# A helical minibinder against an Actinomycetota antibiotic biosynthesis monooxygenase

The binder covers a patch of the target made of a helix, the mostly looped stretch that follows it, and neighboring strands. Alanines, prolines and leucines make much of this surface nonpolar, with arginines, acidic residues and exposed backbone groups among them. The target is an antibiotic biosynthesis monooxygenase from Actinomycetota, and its partner is a 78-residue minibinder.

Target sequence: MALIAILELAFAPDKLDAAREVMSRVIAETRAYEGCQGVDVVIDIADETRWRFIETWASPEHDAAYRAWRAGEGAIADLGPLLAGAPVLTRGAVDPTI

Starting binder sequence: NSNLSYQEQQTIVQLESALETFREVFGKSPDLERLKKAINIVRKLAEKYAKKRPKAAKAYREIYEAAEELYEEVDALQ

Structure prediction before any mutation:
């Protein structure tokens, strides 16, 4: 069953240009990762420093493998310096009956 | 931990999310060997980071212990 992962990042206001460059590279890697079915980059319309990445994964196992990769070999060394808040990651299954 | 860098918090979030997912699926997974391998990747990273990143060592030891426990639970299904 497909899994939706939502990563919320809060960027420092003076780092938004760098955030666009870094996240453009990062999301290309995510979209190419085995099991990724798509990523929507959603910028809060009231606060451009608050971004949400709506990731669709073919299975929970694909999502978990991707997370492990990002913790190790796929680590994004230039992300942390751009942030102004703790990352938040939530996951859910799509309920087609509602 | 609130005094950890955002870079470290991102890494911890990734590892904790992977473990939570493995825990949710281990009784449902059709391939226990693949699942054990994935858990072991998280276990090895947590062990490494607990030694190399002293400010976050408590968080990584907790991840390591959770991964060890889950690995043994999956292994016991065989």
């Amino acid at each position: 069953m497909a899994l939706i992962a939502i990563l919320e990042l809060a960027f420092a206001p003076d780092k938004l240009d760098a955030a666009r460059e870094v996240m453009s590279r990062v999301i290309a890697e995510t979209r190419a990762y085995e099991g990724c079915q798509g990523v929507d980059v959603v910028i809060d319309i009231a606060d451009e420093t608050r971004w949400r990445f709506i990731e669709t994964w073919a299975s929970p196992e694909h999502d978990a493998a991707y997370r492990a990769w990002r913790a190790g070999e796929g680590a994004i060394a230039d992300l942390g310096p751009l942030l102004a808040g703790a990352p938040v990651l939530t996951r859910g299954a799509v309920d087609p009956t509602i | 931990n609130s005094n950890l860098s955002y870079q470290e918090q991102q890494t911890i979030v990734q590892l904790e999310s992977a473990l939570e997912t493995f825990r949710e699926v281990f009784g449902k997974s059709p391939d226990l060997e693949r699942l054990k391998k994935a858990i072991n990747i998280v276990r090895k990273l947590a062990e490494k980071y607990a030694k190399k990143r002293p400010k976050a060592a408590k968080a990584y030891r907790e991840i390591y212990e959770a991964a060890e426990e889950l690995y043994e639970e999956v292994d016991a299904l065989q």

The binder's first helix lies across the patch, from Tyr6 beside the target's Ala84 loop to Val25 beside the target's Pro60 and Glu61. Its second helix brings Leu45 and Tyr49 up to the target's Ala71. All structures and binding effects described here are computed, and would take experiments to confirm. Each mutant is built on the running best, initially the starting binder, and compared with it.

## 1. T11S + S17Y

The T11S + S17Y mutant is predicted to be less able to bind the target. Both swaps lie on the first helix. Ser11 keeps threonine's contact with the target's Ala71 and adds a hydrogen bond to its backbone. Tyr17 reaches the target's Asp63 and Arg67, but the backbone hydrogen bond from this position to Arg91 disappears.

Farther away, the binder's Tyr6 lets go of target Leu83 and Ala84. The bulky new ring may shift the helix, although the two swaps cannot be judged separately. Neither is kept.

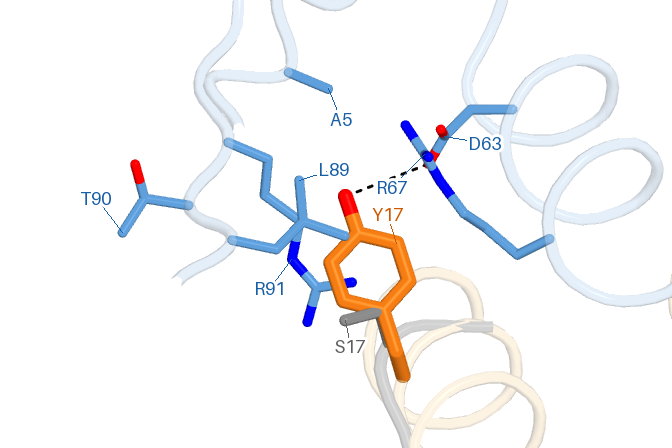
S17Y, with the old side chain in gray, the new one in orange, and target residues including Asp63, Arg67, Leu89 and Arg91 in blue. Only one of the repeated predictions is pictured each time, with dashes for its possible hydrogen bonds; the discussion ignores those that don't recur across predictions.

## 2. L15H + L45S

With L15H + L45S, the modelled grip on the target is far looser than before. In the running best, these leucines converge from separate helices on the target's Ala71, and Leu45 also covers Gly72. The mutant cannot be placed reliably, so its contacts are unknown. A polar ring and a short hydroxyl side chain probably make a poor substitute for that nonpolar cover. Both leucines stay.

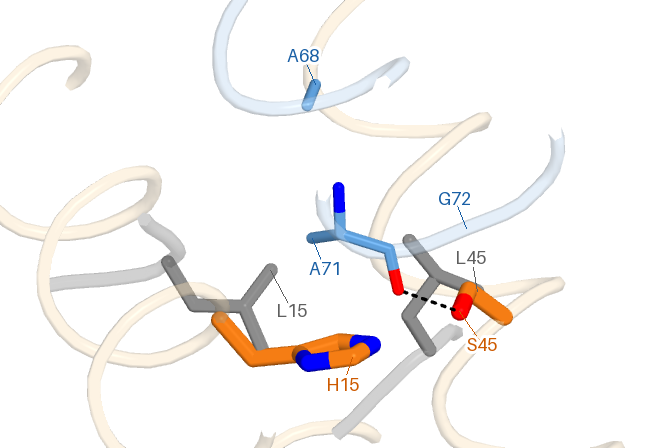
L15H and L45S beside the target's Ala68, Ala71 and Gly72.

## 3. F22Y + K37R

For F22Y + K37R, predicted binding improves relative to the running best. Tyr22, on the first helix, rests against the target's Ala64 just as phenylalanine does. Position 37, on the second helix, has no lasting contact with the target as either lysine or arginine. Both swaps are conservative, and the contacts do not explain the gain. The pair is carried forward as the new running best.

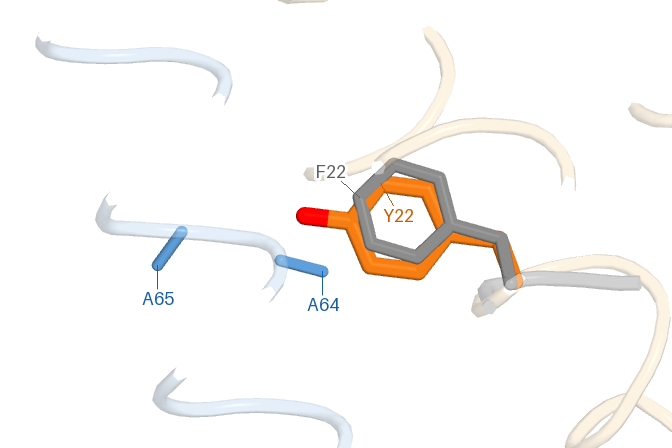
F22Y beside the target's Ala64 and Ala65.

## 4. V13S + E20D

Predicted affinity for the V13S + E20D mutant goes down sharply. Both swaps trim side chains that face a target strand. Ser13 loses valine's packing against the target's Leu89, while Asp20 only grazes Arg91, with which the longer glutamate forms a salt bridge. The binder's Ser17 also loses its backbone hydrogen bond to that arginine. Lost packing, lost reach or both could be responsible, and the running best stands.

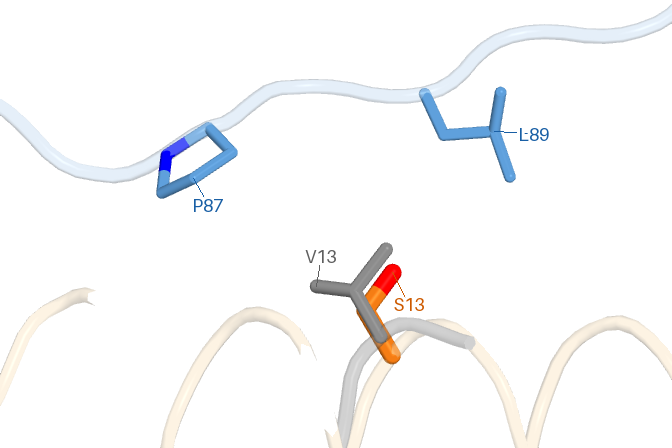
V13S near the target's Pro87 and Leu89.

## 5. Q10F

The Q10F mutant's computed affinity for the target increases. Gln10, on the first helix, holds a polar side chain against the target's nonpolar Leu79 and Pro87. Phenylalanine keeps those neighbors and also reaches Leu7 on a strand and Ile76 in a loop. The ring probably fills this hydrophobic recess more completely, with no amide to strip of water. Q10F joins the running best.

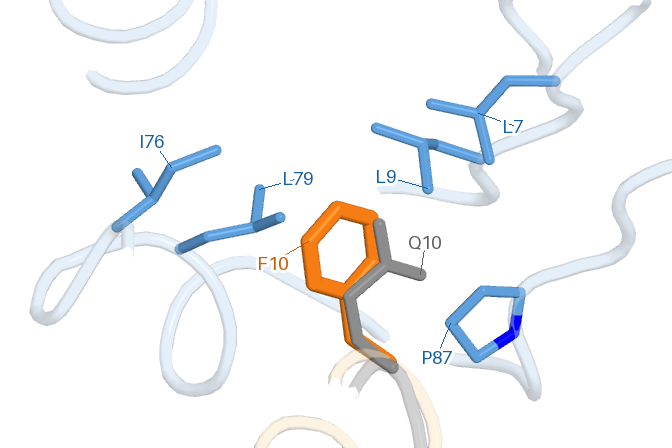
Q10F among the target's Leu7, Leu9, Ile76, Leu79 and Pro87.

## 6. T21V

T21V brings essentially no change in predicted binding. The binder's Thr21 touches the target's Pro60 and Ala64 and hydrogen bonds to Arg91. Valine, similar in shape but without a hydroxyl, keeps these neighbors through packing alone. The hydrogen bond therefore seems replaceable, as is common where water competes for the same groups. Threonine stays.

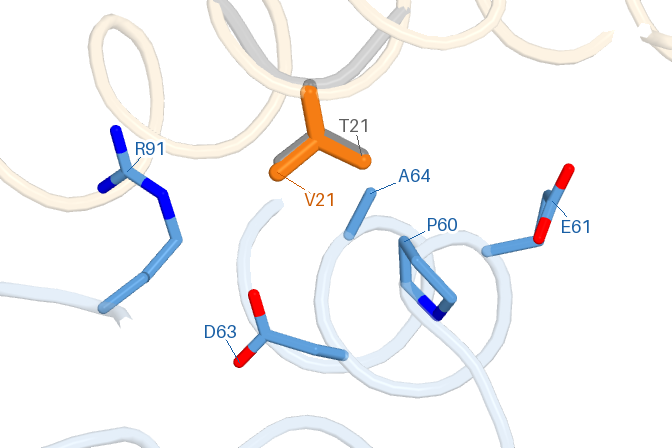
T21V with target residues including Pro60, Ala64 and Arg91.

## 7. F10S + L45K

F10S + L45K is expected to leave the binder much less able to bind the target. No dependable model of the complex emerges, so only the old contacts offer clues. Serine is presumably too small for the recess that Phe10 fills, and lysine brings a charge to where Leu45 covers the target's Ala71 and Gly72. Their shares of the loss are unknown, and both are discarded.

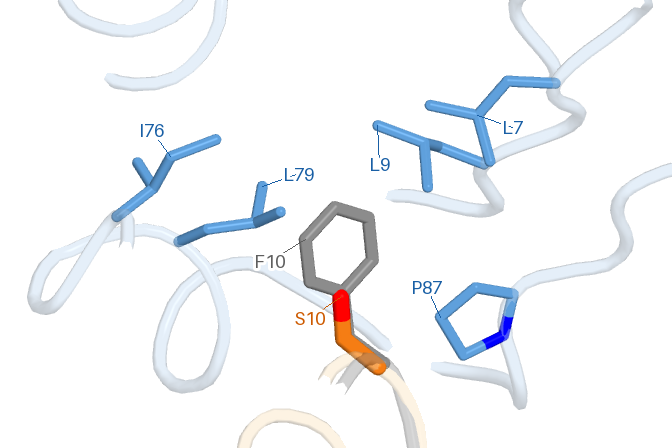
F10S with the target's Leu7, Leu9, Ile76, Leu79 and Pro87.

## 8. Q14R + V25E

The Q14R + V25E mutant's predicted grip is looser than before. Arg14 lies against the same target residues as glutamine, Arg67, Arg70 and Ala71, but adds positive charge beside the arginines. Farther along the first helix, Glu25 puts negative charge close to the target's Glu61. Repulsion at either site is a plausible cause. The binder's Phe10 also loses touch with target Ile76, and its Ser17 no longer hydrogen bonds to Arg91. The pair is not kept.

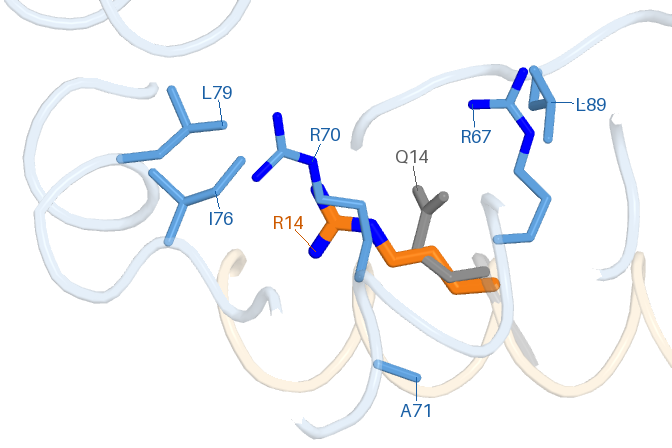
Q14R with target residues including Arg67, Arg70 and Ala71.

## 9. E20Q + T21M

With E20Q + T21M, computed binding remains about level with the running best. Gln20 replaces the salt bridge to the target's Arg91 with a hydrogen bond. Met21 keeps threonine's neighbors and extends to the target's Leu3, but binder positions 17 and 21 both stop hydrogen bonding to Arg91. Added packing may offset the polar losses, or neither may matter much. The running best is unchanged.

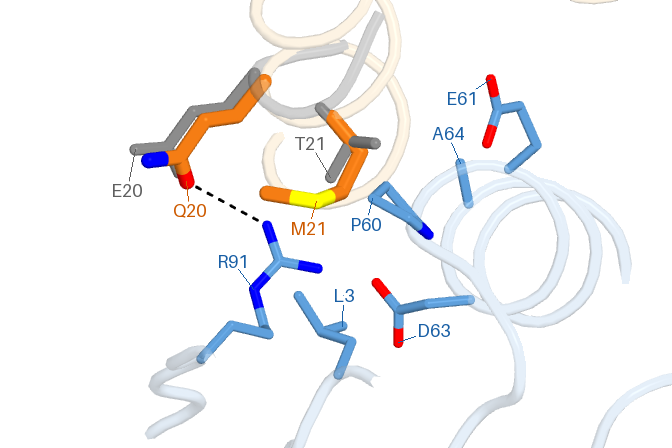
E20Q and T21M with target residues including Leu3, Pro60, Ala64 and Arg91.

## 10. V13F + L45Q

Predicted affinity for the V13F + L45Q mutant falls steeply. Phe13 spreads beyond the target's Leu89 to Leu7, Pro87 and Val88, while the binder's Phe10 loses Leu7 and Ile76. The two rings, a helical turn apart, may compete for space. On the second helix, Gln45 gives up leucine's packing on target Ala71 and Gly72 for a hydrogen bond to the backbone of Ala68. At both sites new contacts come with the loss of existing ones, and either exchange could be costly. Neither swap is retained.

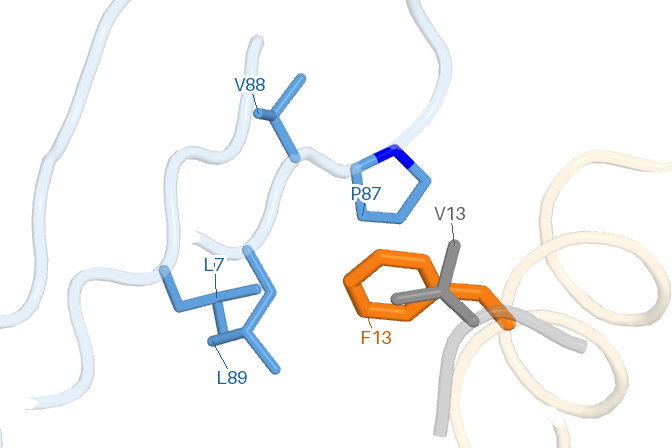
V13F beside the target's Leu7, Pro87, Val88 and Leu89.

## 11. E20Q + Y22M

The E20Q + Y22M mutant's modelled affinity is roughly maintained. Gln20 again hydrogen bonds to the target's Arg91, and Met22 takes over tyrosine's contact with Ala64. Nearby contacts rearrange: for example, the binder's Ser29 gains a hydrogen bond to target Glu61 as Val25 parts from it. The result suggests that neither a charge at position 20 nor a ring at 22 is essential. Glu20 and Tyr22 remain in the running best.

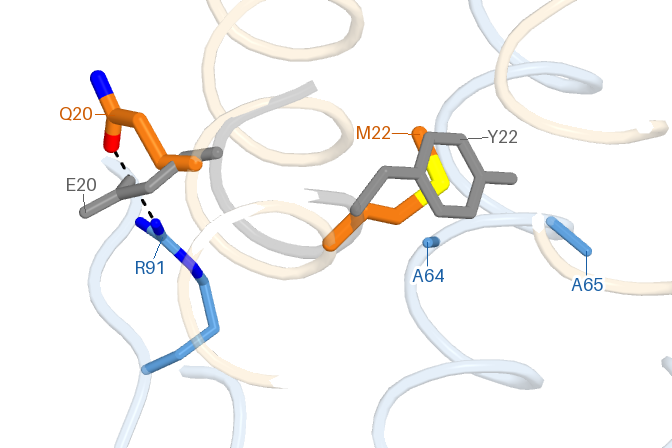
E20Q and Y22M with the target's Ala64, Ala65 and Arg91.

## 12. Q9E + A46E

Q9E + A46E gives a far worse binder by prediction. Gln9 only brushes the target's Ala86 and Pro87, and Glu9 settles against Ala86. Position 46 makes no consistent target contact in either form, yet its neighbor Leu45 comes off the target's Ala71 and Gly72, and the binder's Ile41 now touches Ala71. A larger, charged residue at 46 may disturb the seating of the second helix, though a penalty from Glu9 cannot be excluded. Both swaps are dropped.

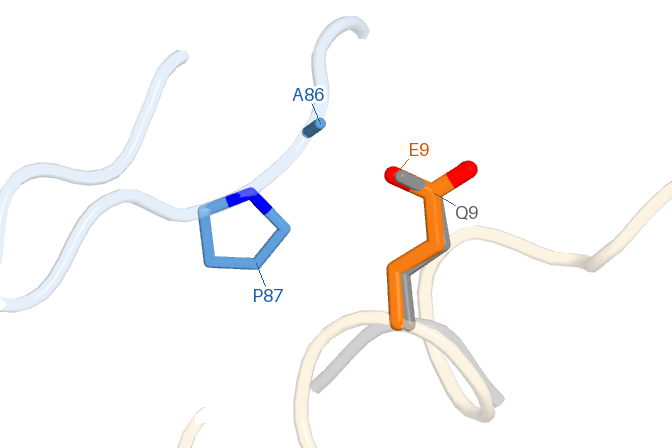
Q9E near the target's Ala86 and Pro87.

## 13. V25I

V25I is predicted to leave the binder about as able to bind the target as before. Isoleucine keeps valine's contact with the target's Glu61 and also reaches Pro60. A little more nonpolar surface at this edge of the interface apparently adds little, and valine stays.

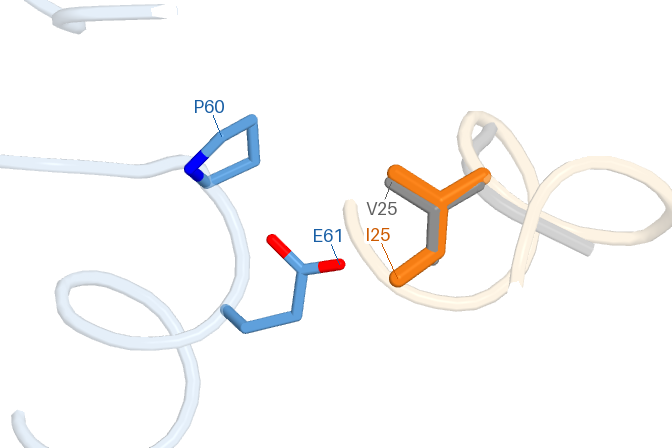
V25I beside the target's Pro60 and Glu61.

## 14. Y49W

The Y49W mutant's computed grip is not appreciably tighter or looser. From the second helix, both tyrosine and tryptophan hydrogen bond to the backbone of the target's Ala71. An indole NH can donate a hydrogen bond much as a phenolic hydroxyl does, which probably explains the tolerance. Tyrosine is retained.

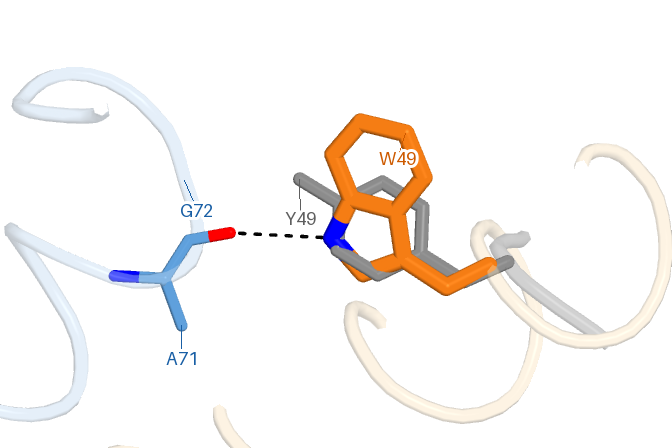
Y49W beside the target's Ala71 and Gly72.

## 15. V13K

For V13K, predicted binding holds steady relative to the running best. Lysine lies against the target's Leu89, as valine does. Its hydrocarbon stem can plausibly supply the packing while its charged tip stays in water, so binder position 13 need not be strictly hydrophobic. The swap is not carried forward.

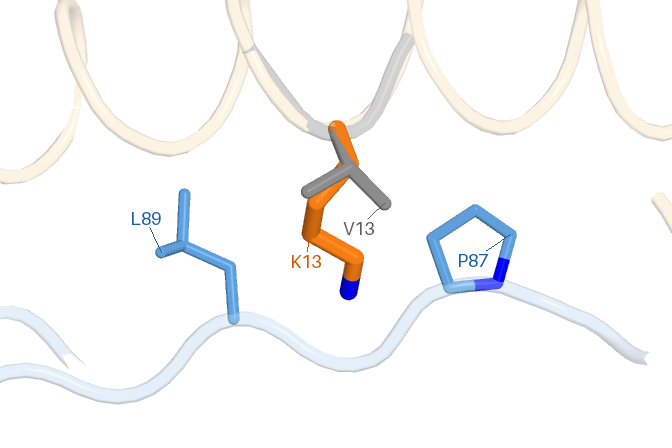
V13K near the target's Pro87 and Leu89.

## 16. E16A

Predicted affinity for the E16A mutant stays about the same. Although position 16 is on the first helix, neither glutamate nor alanine engages the target steadily there, which fits the lack of effect. The binder's Gln14 gains a hydrogen bond to target Arg67 without evident benefit. The running best keeps Glu16.

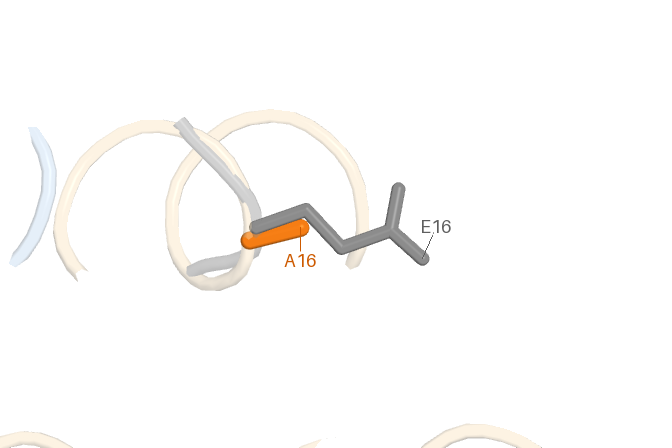
E16A, with no target residue near enough to be shown.

## 17. Q14F + A18E

The Q14F + A18E mutant's expected affinity decreases greatly. In the running best, Gln14 lies against the target's Arg67, Arg70 and Ala71, and Ala18 meets Ala64. The mutant's position on the target is too uncertain to reveal new contacts. A rigid ring at 14 or a longer, charged side chain at 18 may crowd the place where the binder and target helices meet. Neither swap is adopted.

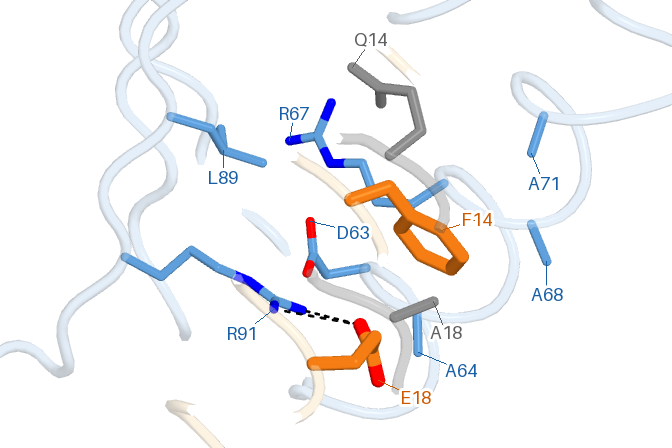
Q14F and A18E with target residues including Asp63, Ala64, Arg67 and Ala71.

## The final design

The best design overall is mutant 5, which carries Q10F + F22Y + K37R. It is predicted to bind far better than the starting binder, and its interface is modelled with confidence.

Final binder sequence: NSNLSYQEQFTIVQLESALETYREVFGKSPDLERLKRAINIVRKLAEKYAKKRPKAAKAYREIYEAAEELYEEVDALQ

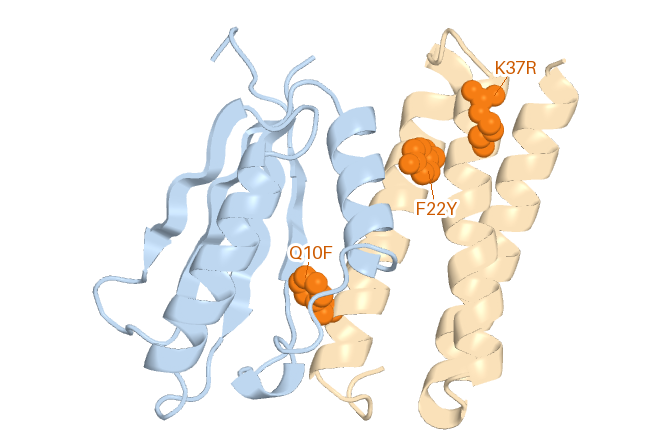
The whole final complex, with the target in pale blue, the binder in pale orange and the side chains changed by Q10F + F22Y + K37R as orange spheres.

## What this target wants from a binder

The predictions favor a large hydrophobic side chain at binder position 10, where phenylalanine sits among the target's Leu7, Ile76, Leu79 and Pro87. This is the only gain traced to a single swap. They also favor leucine at 45, covering target Ala71 and Gly72 alongside the binder's Leu15 and an aromatic hydrogen bond donor at 49. Every mutant that replaces or displaces Leu45 fares far worse, though always with two swaps in play.

Along the first helix, the favored design has Tyr6 and Gln7 bonding to the target's backbone, a neutral Gln14 and small residues at 17 and 18. Position 13 appears to need enough hydrocarbon to meet target Leu89, and position 20 a polar side chain long enough to reach Arg91, whether glutamate or glutamine. Tyr22 and Arg37 are favored as a pair, while positions 16, 21, 22 and 25 allow some variation.

On the evidence of paired swaps, the predictions argue against polar replacements for the binder's leucines at 15 and 45, shortened side chains at 10, 13 and 20, and aromatic bulk at 13, 14 and 17. They likewise disfavor glutamate in place of Ala18 or Ala46, and like charges set beside the target's Glu61, Arg67 or Arg70.